The target was hsp70-Hsp90 organizing protein 1-like from Papaver somniferum.

Target sequence: MTAVEHAAKEGKREIVEILFPVTSCIPTYPNWTIGGLMEHVHSEAAKKKKKEPEGFEKFLQGKRNGAKAFQDEQYVWAAYWYSQALEVAPTDATLISNRSACYACLQQGSEALMDATECISLRPDWPKAHYRAGVALSVLKRYGEAADAFFKGLTLDPRNKELADAFRDANEARLKCIVPQP

Starting antibody Fv, with the heavy and light chains each numbered sequentially: VH: QVQLVQSGAEVKKPGASVKVSCKASGYTLVINRINWVRQAPGQGLEWMGWINLNEGDTNYAQKVQGRVTMTADTSTSTAYMDLRSLRSDDTAVYYCARLLAIITNGKYSYKVVWGQGTTVTVSS VL: DIVMTQTPLSLSVTPGQPASISCKSSQSLDGYFGTSTLYWYLQKPGQPPQLLIYEGSNRASGVPDRFSGSGSGTDFTLKISRVEAEDVGIYYCMQSENGTKTFGQGTKVEIK

This is the structural model for those sequences.
Amino acid sequence: MTAVEHAAKEGKREIVEILFPVTSCIPTYPNWTIGGLMEHVHSEAAKKKKKEPEGFEKFLQGKRNGAKAFQDEQYVWAAYWYSQALEVAPTDATLISNRSACYACLQQGSEALMDATECISLRPDWPKAHYRAGVALSVLKRYGEAADAFFKGLTLDPRNKELADAFRDANEARLKCIVPQP
Amino acid sequence: QVQLVQSGAEVKKPGASVKVSCKASGYTLVINRINWVRQAPGQGLEWMGWINLNEGDTNYAQKVQGRVTMTADTSTSTAYMDLRSLRSDDTAVYYCARLLAIITNGKYSYKVVWGQGTTVTVSS
Amino acid sequence: DIVMTQTPLSLSVTPGQPASISCKSSQSLDGYFGTSTLYWYLQKPGQPPQLLIYEGSNRASGVPDRFSGSGSGTDFTLKISRVEAEDVGIYYCMQSENGTKTFGQGTKVEIK
């Protein structure tokens, strides 16, 4: 809490008037004026100042809310909540993989690929990491590279029908992009 | 770009089964779920459930739980809805639908793509 | 399951006049940051439904700004500021909470 916010909380308007002109705007305030600061601090912070979750609680909230949002097809919120959990556990490959899937569903191929590449770096023998890369590359219409990624996943899990089908589909899409249009 | 094309109209007797297909055209690996929604003549919309095309998991509406099976064929990008033990009140238009969520320049938007609908008539 | 109740079930509106449709859910649909798991659809005659409003108040792509959604908790409203002939059809609210979906009964909007 900044000095101007402390002064406002204590109701010391004269001190607020001295500090406010030299305090950088706090972007979360709905109305950055002396009156708006005083009103917000007294009505919102004094009554409803909520403890934000930290550490393990933040991780659990992000993981749970991410999965719920994904279940409800709210992929931007799912990515947001998985990102909150990843602030606590930045090398959790499962959460990174889940966020890659969110970005793919949002047609954000570059973001999906960045996460999938990180998953491969963390767990190179994990077939799902390569599947995520193939999907991201497919969103980017890089079908030859997608086929290579799906094939790597398939070599790690040869019975995986979804990987075999994805490999075949990526190759078919690659050939259609190469063939000149009539 | 992505279209959902459904199978043709069906006429069935009470007690029979019907299997409606929904084929996603275009390159479809990012289609996560297909929802099934039906509409009886002169009635409102009724959600029946969804299937994840890539993982095969499903979730069914309670009213049709036990009578419906949703499946997918990933090699043809086709979802199927199989409704068993048909009754006359199952007469409806059956739609498949998918959500398309997009971020462009940091702005989030939704679009829903619907199949053309499949009329199923259950008559004695 | 969450029950969705719409009122009115039918509206006749003079062209250019406003229309308002209420939707109530049996459970709170509150999300984070002022969003709701509440959606509005329009089904024009002879067509599949089309999405108008997502997450309580956001207009879907291509939806005119005369459509607006508001509300929170269990009470939601769709407003059409000036009804046009192309707005004729049946309006549905839908919840999308906990992996399920439920439609309201629908509100038929007609032009007088």

Every structure and every effect on binding described here came from computation rather than experiment.

The first variant carried heavy Y27M, in CDR-H1. The tyrosine had hydrogen-bonded to target S138 and lain against S138, Y143, D169, A170 and A173. Predicted binding was essentially unchanged, and the starting sequence remained the working design. The methionine found no lasting partner, while heavy Y108 picked up a hydrogen bond and packing with target Q108. Either that gain offset the loss, or the tyrosine had contributed less than its contacts suggested.

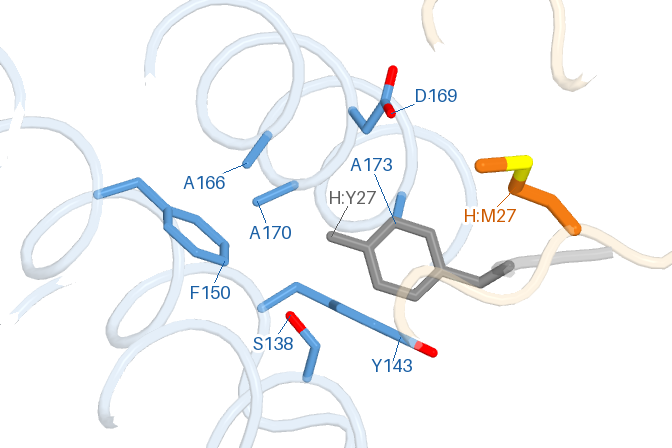
Heavy Y27M near target S138, Y143, D169, A170 and A173, with the old side chain in gray, the new one in orange and target residues in blue. These views use one predicted model apiece and draw its polar contacts as dashes; the discussion ignores those that don't recur across predictions.

Light Y32F removed the hydroxyl from a CDR-L1 ring that rested on target N65 and W81. Predicted binding was stronger, and this variant became the working design. The phenylalanine kept those contacts and also reached target A69 and W77. A hydroxyl is costly to bury without a hydrogen-bond partner, so the plain ring probably settled more easily among the alanine and tryptophans.

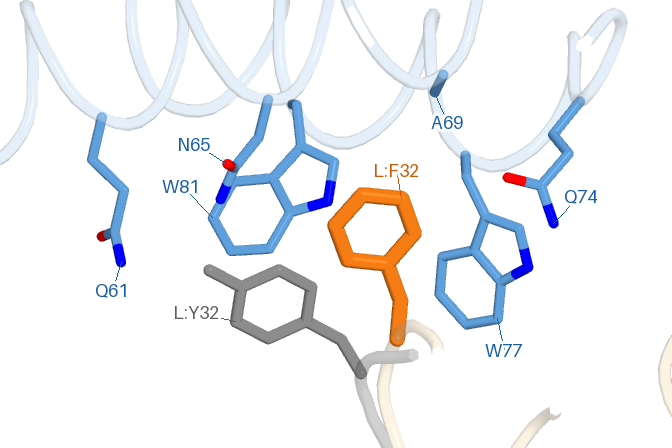
Light Y32F beside target N65, A69, W77 and W81.

Light F32L was then paired with light T35F. The phenylalanine had sat against target N65, A69, W77 and W81, and the threonine, also in CDR-L1, against W77. This variant was expected to be a much weaker binder and was dropped. It could not be placed reliably on the target, so there were no new contacts to interpret. Losing the flat ring at light 32 or crowding light 35 could each have been responsible.

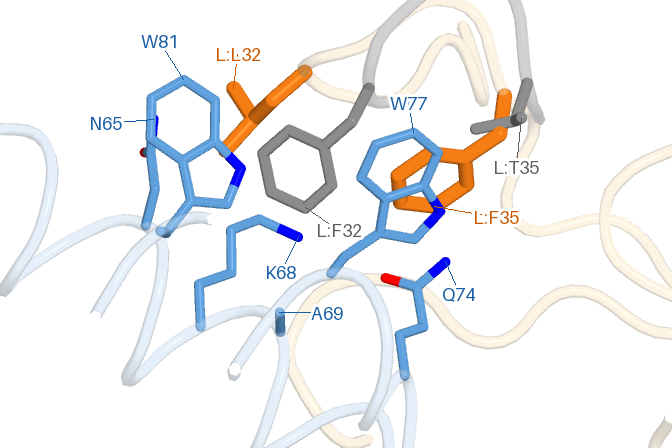
Light F32L and T35F, overlaid on the earlier pose, with target N65, A69, Q74, W77 and W81.

Heavy Y110M replaced a CDR-H3 tyrosine that only grazed target Y75, V76 and L106. Predicted binding stayed about level, and the working design kept its tyrosine. The methionine made no consistent contact with the target. In this design the ring seemed peripheral enough to be exchanged at little cost.

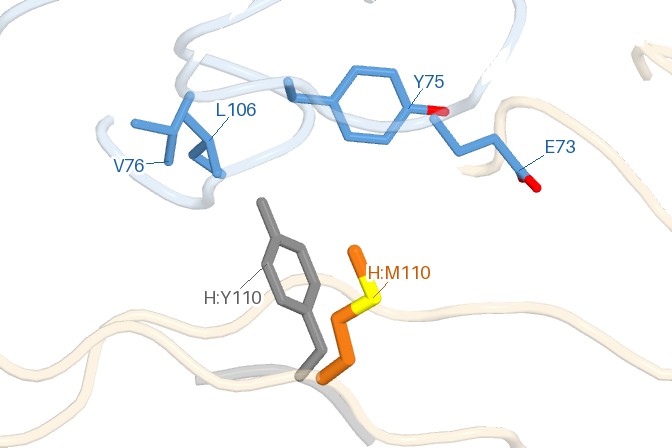
Heavy Y110M near target E73, Y75, V76 and L106.

The next variant combined heavy R33Y with light F32L. The CDR-H1 arginine had hydrogen-bonded to the backbone of target Q71 and lain along Q71 and E73, while the phenylalanine occupied the target's N65, A69, W77 and W81 patch. Predicted binding was far weaker, and neither mutation was kept. Again no trustworthy pose emerged. Tyrosine would remove a positive charge from an acidic stretch of the target, but light F32L was common to both unplaceable variants, so the arginine's own importance stayed uncertain.

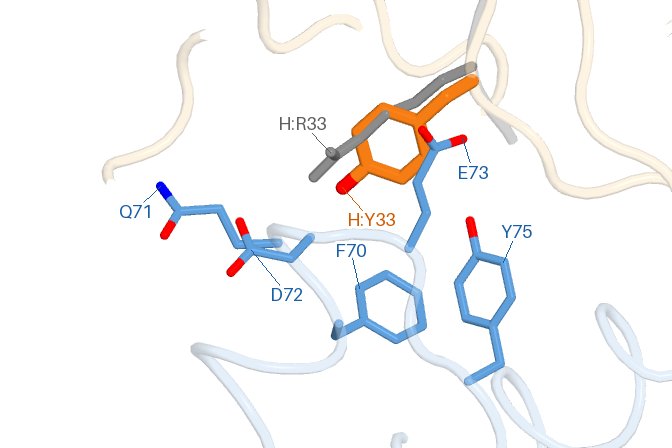
Heavy R33Y, overlaid on the earlier pose, with target Q71, D72, E73 and Y75.

Heavy I103V was tested together with light F32M. The CDR-H3 isoleucine had just brushed target L106, and the phenylalanine had the same patch around target W77 and W81. The pair gave much weaker predicted binding and was set aside. The valine had no persistent contact, and the methionine touched target N65, K68, A69 and W81 but not W77. A flexible chain may have been a poor substitute for a rigid ring against the tryptophans, although the valine's share was not isolated.

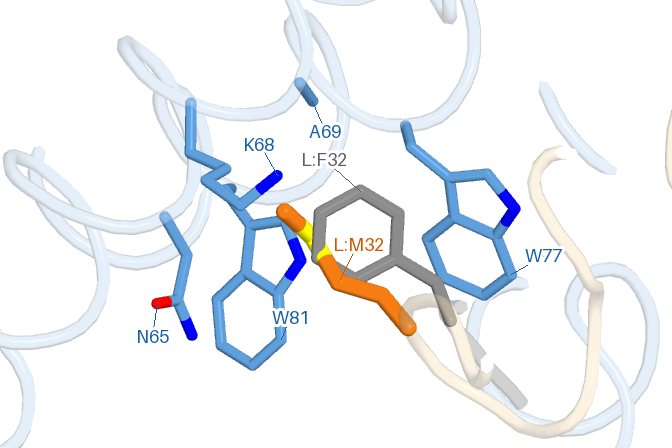
Light F32M with target N65, K68, A69, W77 and W81, the old binder overlaid on the new pose.

Light F33I changed the neighboring CDR-L1 ring, which nestled against target W77, Y80 and W81. The variant was expected to be a weaker binder, so the phenylalanine stayed. Isoleucine reached only W77, and a new hydrogen bond from heavy N54 to target Y131 did not make up the difference. This aromatic cluster appeared to prefer the shape of a phenyl ring to a branched hydrophobic group.

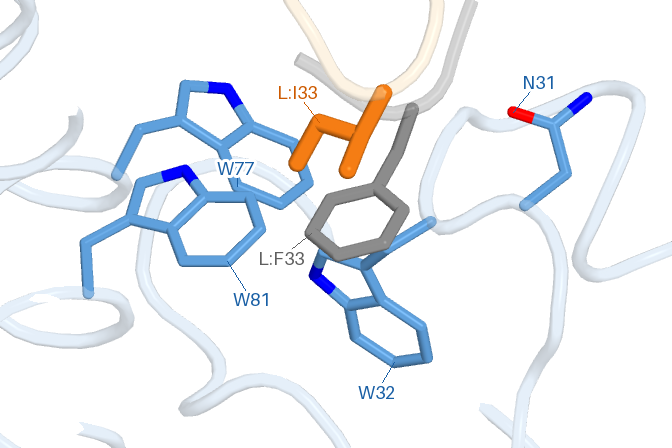
Light F33I with target N31, W32, W77 and W81, the old binder overlaid on the new pose.

Heavy L29F and heavy I102Y were introduced together. The leucine, in CDR-H1, had contacted target V135 and F150, while the isoleucine, in CDR-H3, had no regular partner. Predicted binding came out stronger, and both mutations entered the working design. Yet the phenylalanine made no stable contact, and the tyrosine only skimmed target L106 and Q107. Elsewhere, heavy I31 now rested on target V135 and heavy N54 made a backbone hydrogen bond to target Y131, while heavy R33 lost its packing against target Q71. The benefit may have come indirectly, from a resettling of the heavy-chain loops, and could not be assigned to either mutation.

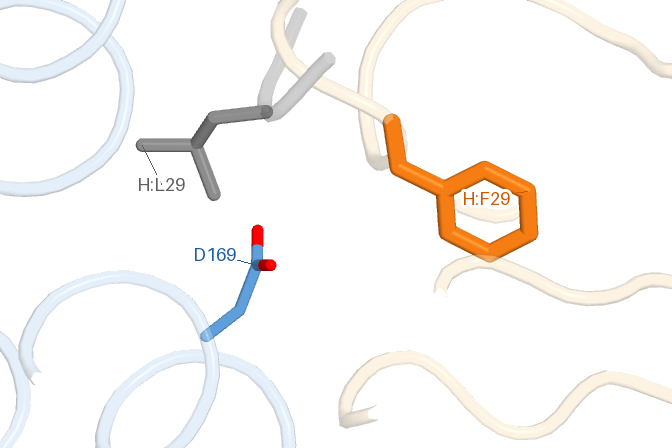
Heavy L29F near target D169, the old binder overlaid on the new pose.

Light T37S was combined with light N98Q. The CDR-L1 threonine had leaned on target D72, and the CDR-L3 asparagine had hydrogen-bonded to target K68 and, through its backbone, to D72. Weaker binding was predicted, and the working design stood. The serine only glanced off target Q74, and the longer glutamine kept the backbone bond but missed K68. Some contacts appeared, including a hydrogen bond from light E55 to target W77, but heavy E55 lost its salt bridge with target K128, and heavy I103 and Y108 left target L106. These conservative changes may have shifted how the whole Fv sat.

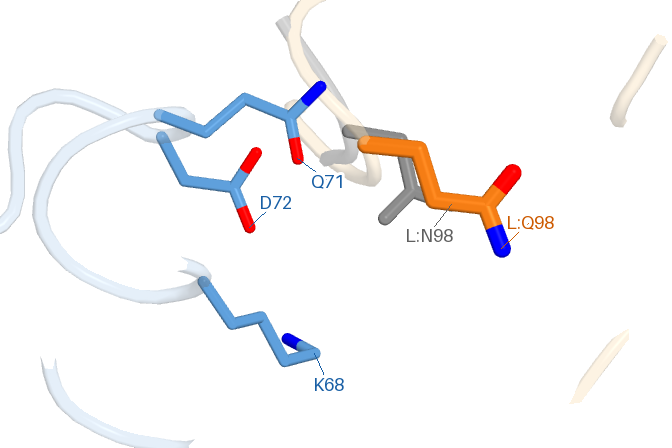
Light N98Q beside target K68, Q71 and D72.

Light F33L put leucine in place of the ring that met target W77, Y80 and W81. The result was expected to be a far weaker binder and was discarded. Leucine kept W77 but lost Y80 and W81, touching target T2 and A3 instead. Heavy I103 came off target L106, while heavy Y27 gained contact with target Q107 and heavy T74 with target D165. As with isoleucine, an aliphatic side chain seemed unable to cover the aromatic cluster, though the contacts did not explain why leucine cost more.

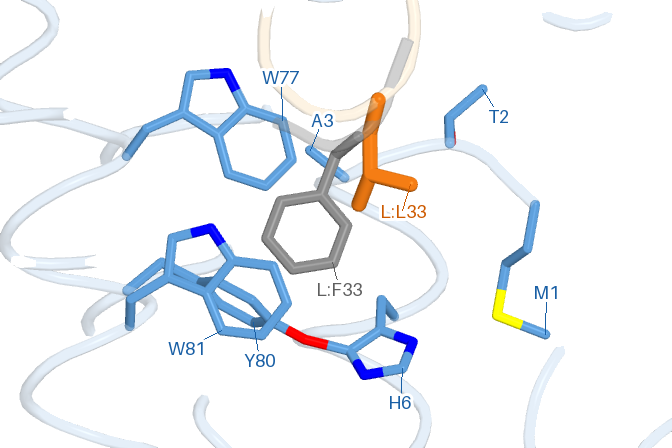
Light F33L among target T2, A3, W77, Y80 and W81.

Light N98T and light G99A altered adjacent CDR-L3 residues. The asparagine had bonded to target K68 and D72, and the glycine had lightly touched target Q71 and D72. Predicted binding was weaker, and neither change was carried forward. Both new residues lacked lasting contacts. Despite new hydrogen bonds to target K68, W77 and L106 from other positions, the heavy chain lost its links to target K128, Y131 and V135. Threonine and alanine allow fewer backbone shapes than asparagine and glycine, so either may have disturbed the turn facing D72.

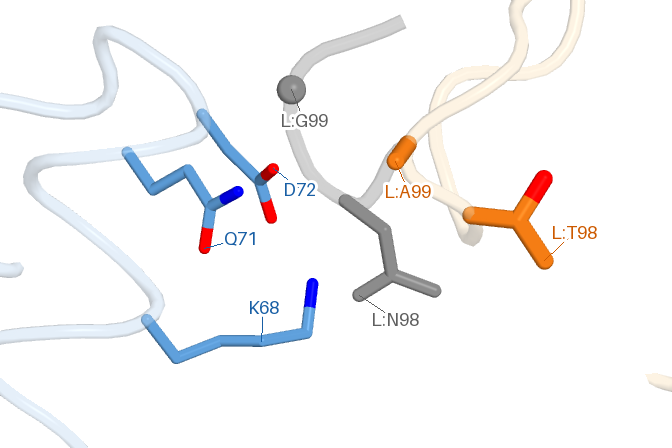
Light N98T and G99A beside target K68, Q71 and D72.

Heavy Y108K replaced a CDR-H3 tyrosine that hydrogen-bonded to the backbone of target E73 and Y75 and lay against target V76 and L106. This variant was expected to be a weaker binder and was not kept. Lysine retained only V76, and light T35 and T37 lost their contacts with target Q74 and D72, respectively. Tyrosine probably suited the site because its ring covered nonpolar side chains while its hydroxyl could reach the backbone, a combination lysine did not reproduce.

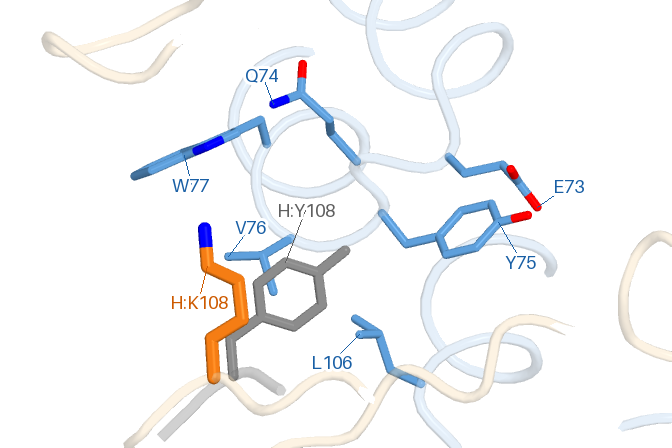
Heavy Y108K with target E73, Y75, V76 and L106.

Light F33R brought a positive charge to the position facing target W77, Y80 and W81. Predicted binding proved weaker, leaving the working design as it was. The arginine touched W77 alone. Arginine can stack on aromatic rings, but here it apparently could not match the fit of the compact, nonpolar phenylalanine.

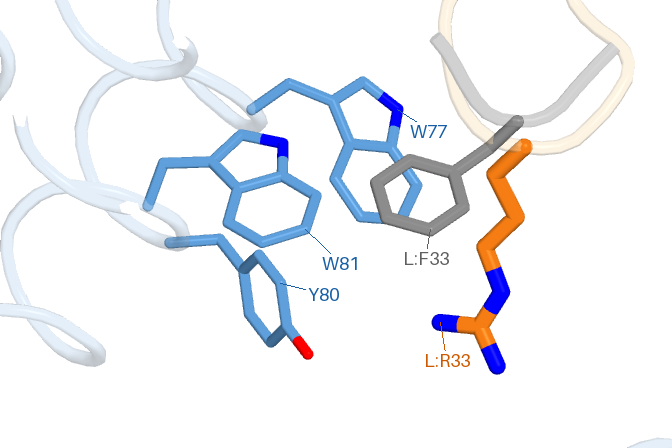
Light F33R beside target W77, Y80 and W81.

Heavy Y108R came next, together with light F33Y. The tyrosine had bonded to the target backbone at E73 and Y75 and covered V76 and L106, and the phenylalanine had met target W77, Y80 and W81. Predicted binding was much weaker, and the pair was dropped. Like lysine, the arginine held only V76. The new tyrosine kept W77 and W81 but not Y80, and heavy R33 no longer lay against target E73. Both sites had lost contacts, so this variant could not apportion the cost.

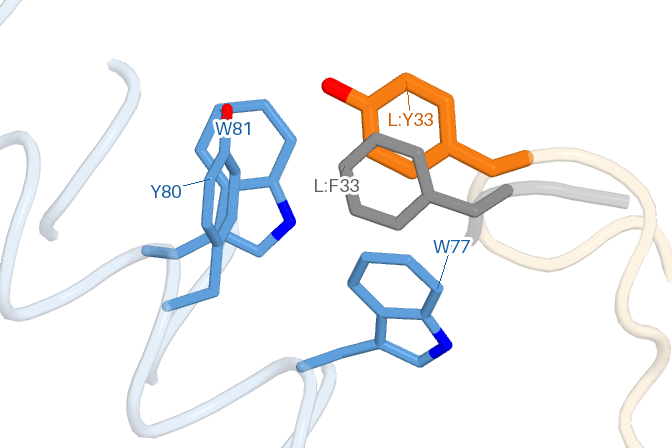
Light F33Y, from the double variant, beside target W77, Y80 and W81.

Heavy Y108K and light F33R were then combined, removing the ring on target V76 and L106 and the ring on target W77, Y80 and W81. The combination was expected to be a weaker binder and was not adopted. Lysine again kept only V76 and arginine only W77, and heavy N54 lost its backbone hydrogen bond to target Y131. Two positive charges evidently did not replace the aromatic packing, even with acidic target residues nearby.

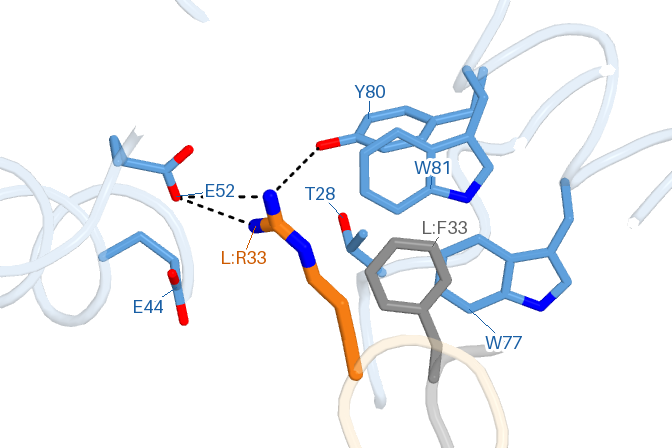
Light F33R, from the double variant, with target E44, E52, W77, Y80 and W81.

Light F33Y was also tried alone, adding a hydroxyl to the ring against target W77, Y80 and W81. Predicted binding was far weaker, and the phenylalanine was retained. The tyrosine kept these partners, hydrogen-bonded to Y80 and reached target T2, A3 and H6, so its own contacts did not explain the drop. Elsewhere, light F32 lost target K68, light T35 lost Q74 and heavy I103 lost L106, hinting that fitting the hydroxyl displaced the binder. This mutation could have accounted for the large loss when it accompanied heavy Y108R.

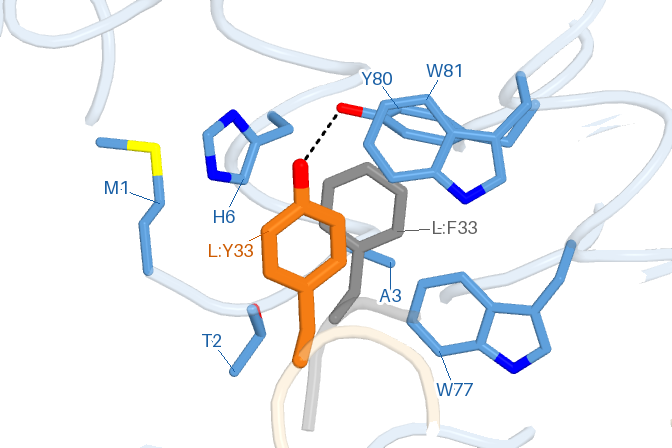
Light F33Y among target T2, A3, H6, W77, Y80 and W81.

The best design overall carried light Y32F, heavy L29F and heavy I102Y. It was expected to be a much stronger binder than the starting Fv, although its modelled interface was only moderately confident.

Final design: VH: QVQLVQSGAEVKKPGASVKVSCKASGYTFVINRINWVRQAPGQGLEWMGWINLNEGDTNYAQKVQGRVTMTADTSTSTAYMDLRSLRSDDTAVYYCARLLAYITNGKYSYKVVWGQGTTVTVSS VL: DIVMTQTPLSLSVTPGQPASISCKSSQSLDGFFGTSTLYWYLQKPGQPPQLLIYEGSNRASGVPDRFSGSGSGTDFTLKISRVEAEDVGIYYCMQSENGTKTFGQGTKVEIK

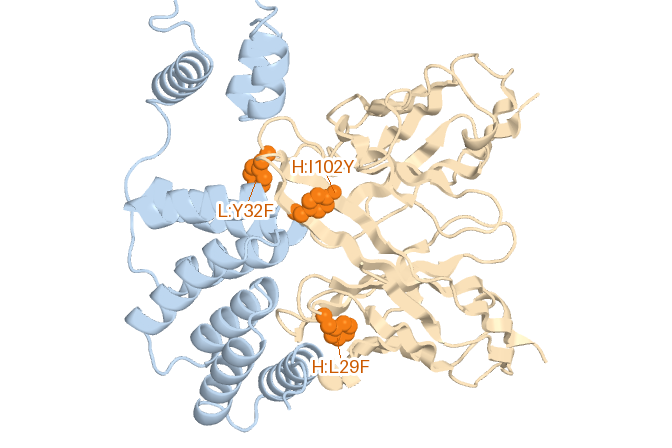
The whole final complex, with the target in pale blue, the binder in pale orange and the side chains that differ from the start as orange spheres.

The predictions favored phenylalanine at both light 32 and light 33, covering the target's helical patch of A69, W77, Y80 and W81. Tyrosine did less well at each, as did isoleucine, leucine and arginine at light 33, and leucine or methionine at light 32 appeared only in double variants with much weaker predicted binding. At heavy 108 they favored tyrosine over a long cation, to cover target V76 and L106 and bond to the nearby backbone.

Around these rings, the model kept polar partners for target K68 and Q71 through Q74, including heavy R33 and light T35, T37, N98 and K101, although none was tested alone. Heavy I31, N54 and E55 met the target's K128 to V135 stretch. Heavy F29 and Y102 were favored as a pair despite little direct contact, while heavy 27 and 110 tolerated methionine when tested. Overall, the predictions favored preserving the aromatic contacts and the CDR-L3 turn, and avoiding hydroxyls, charges or aliphatic substitutes against the target's tryptophans.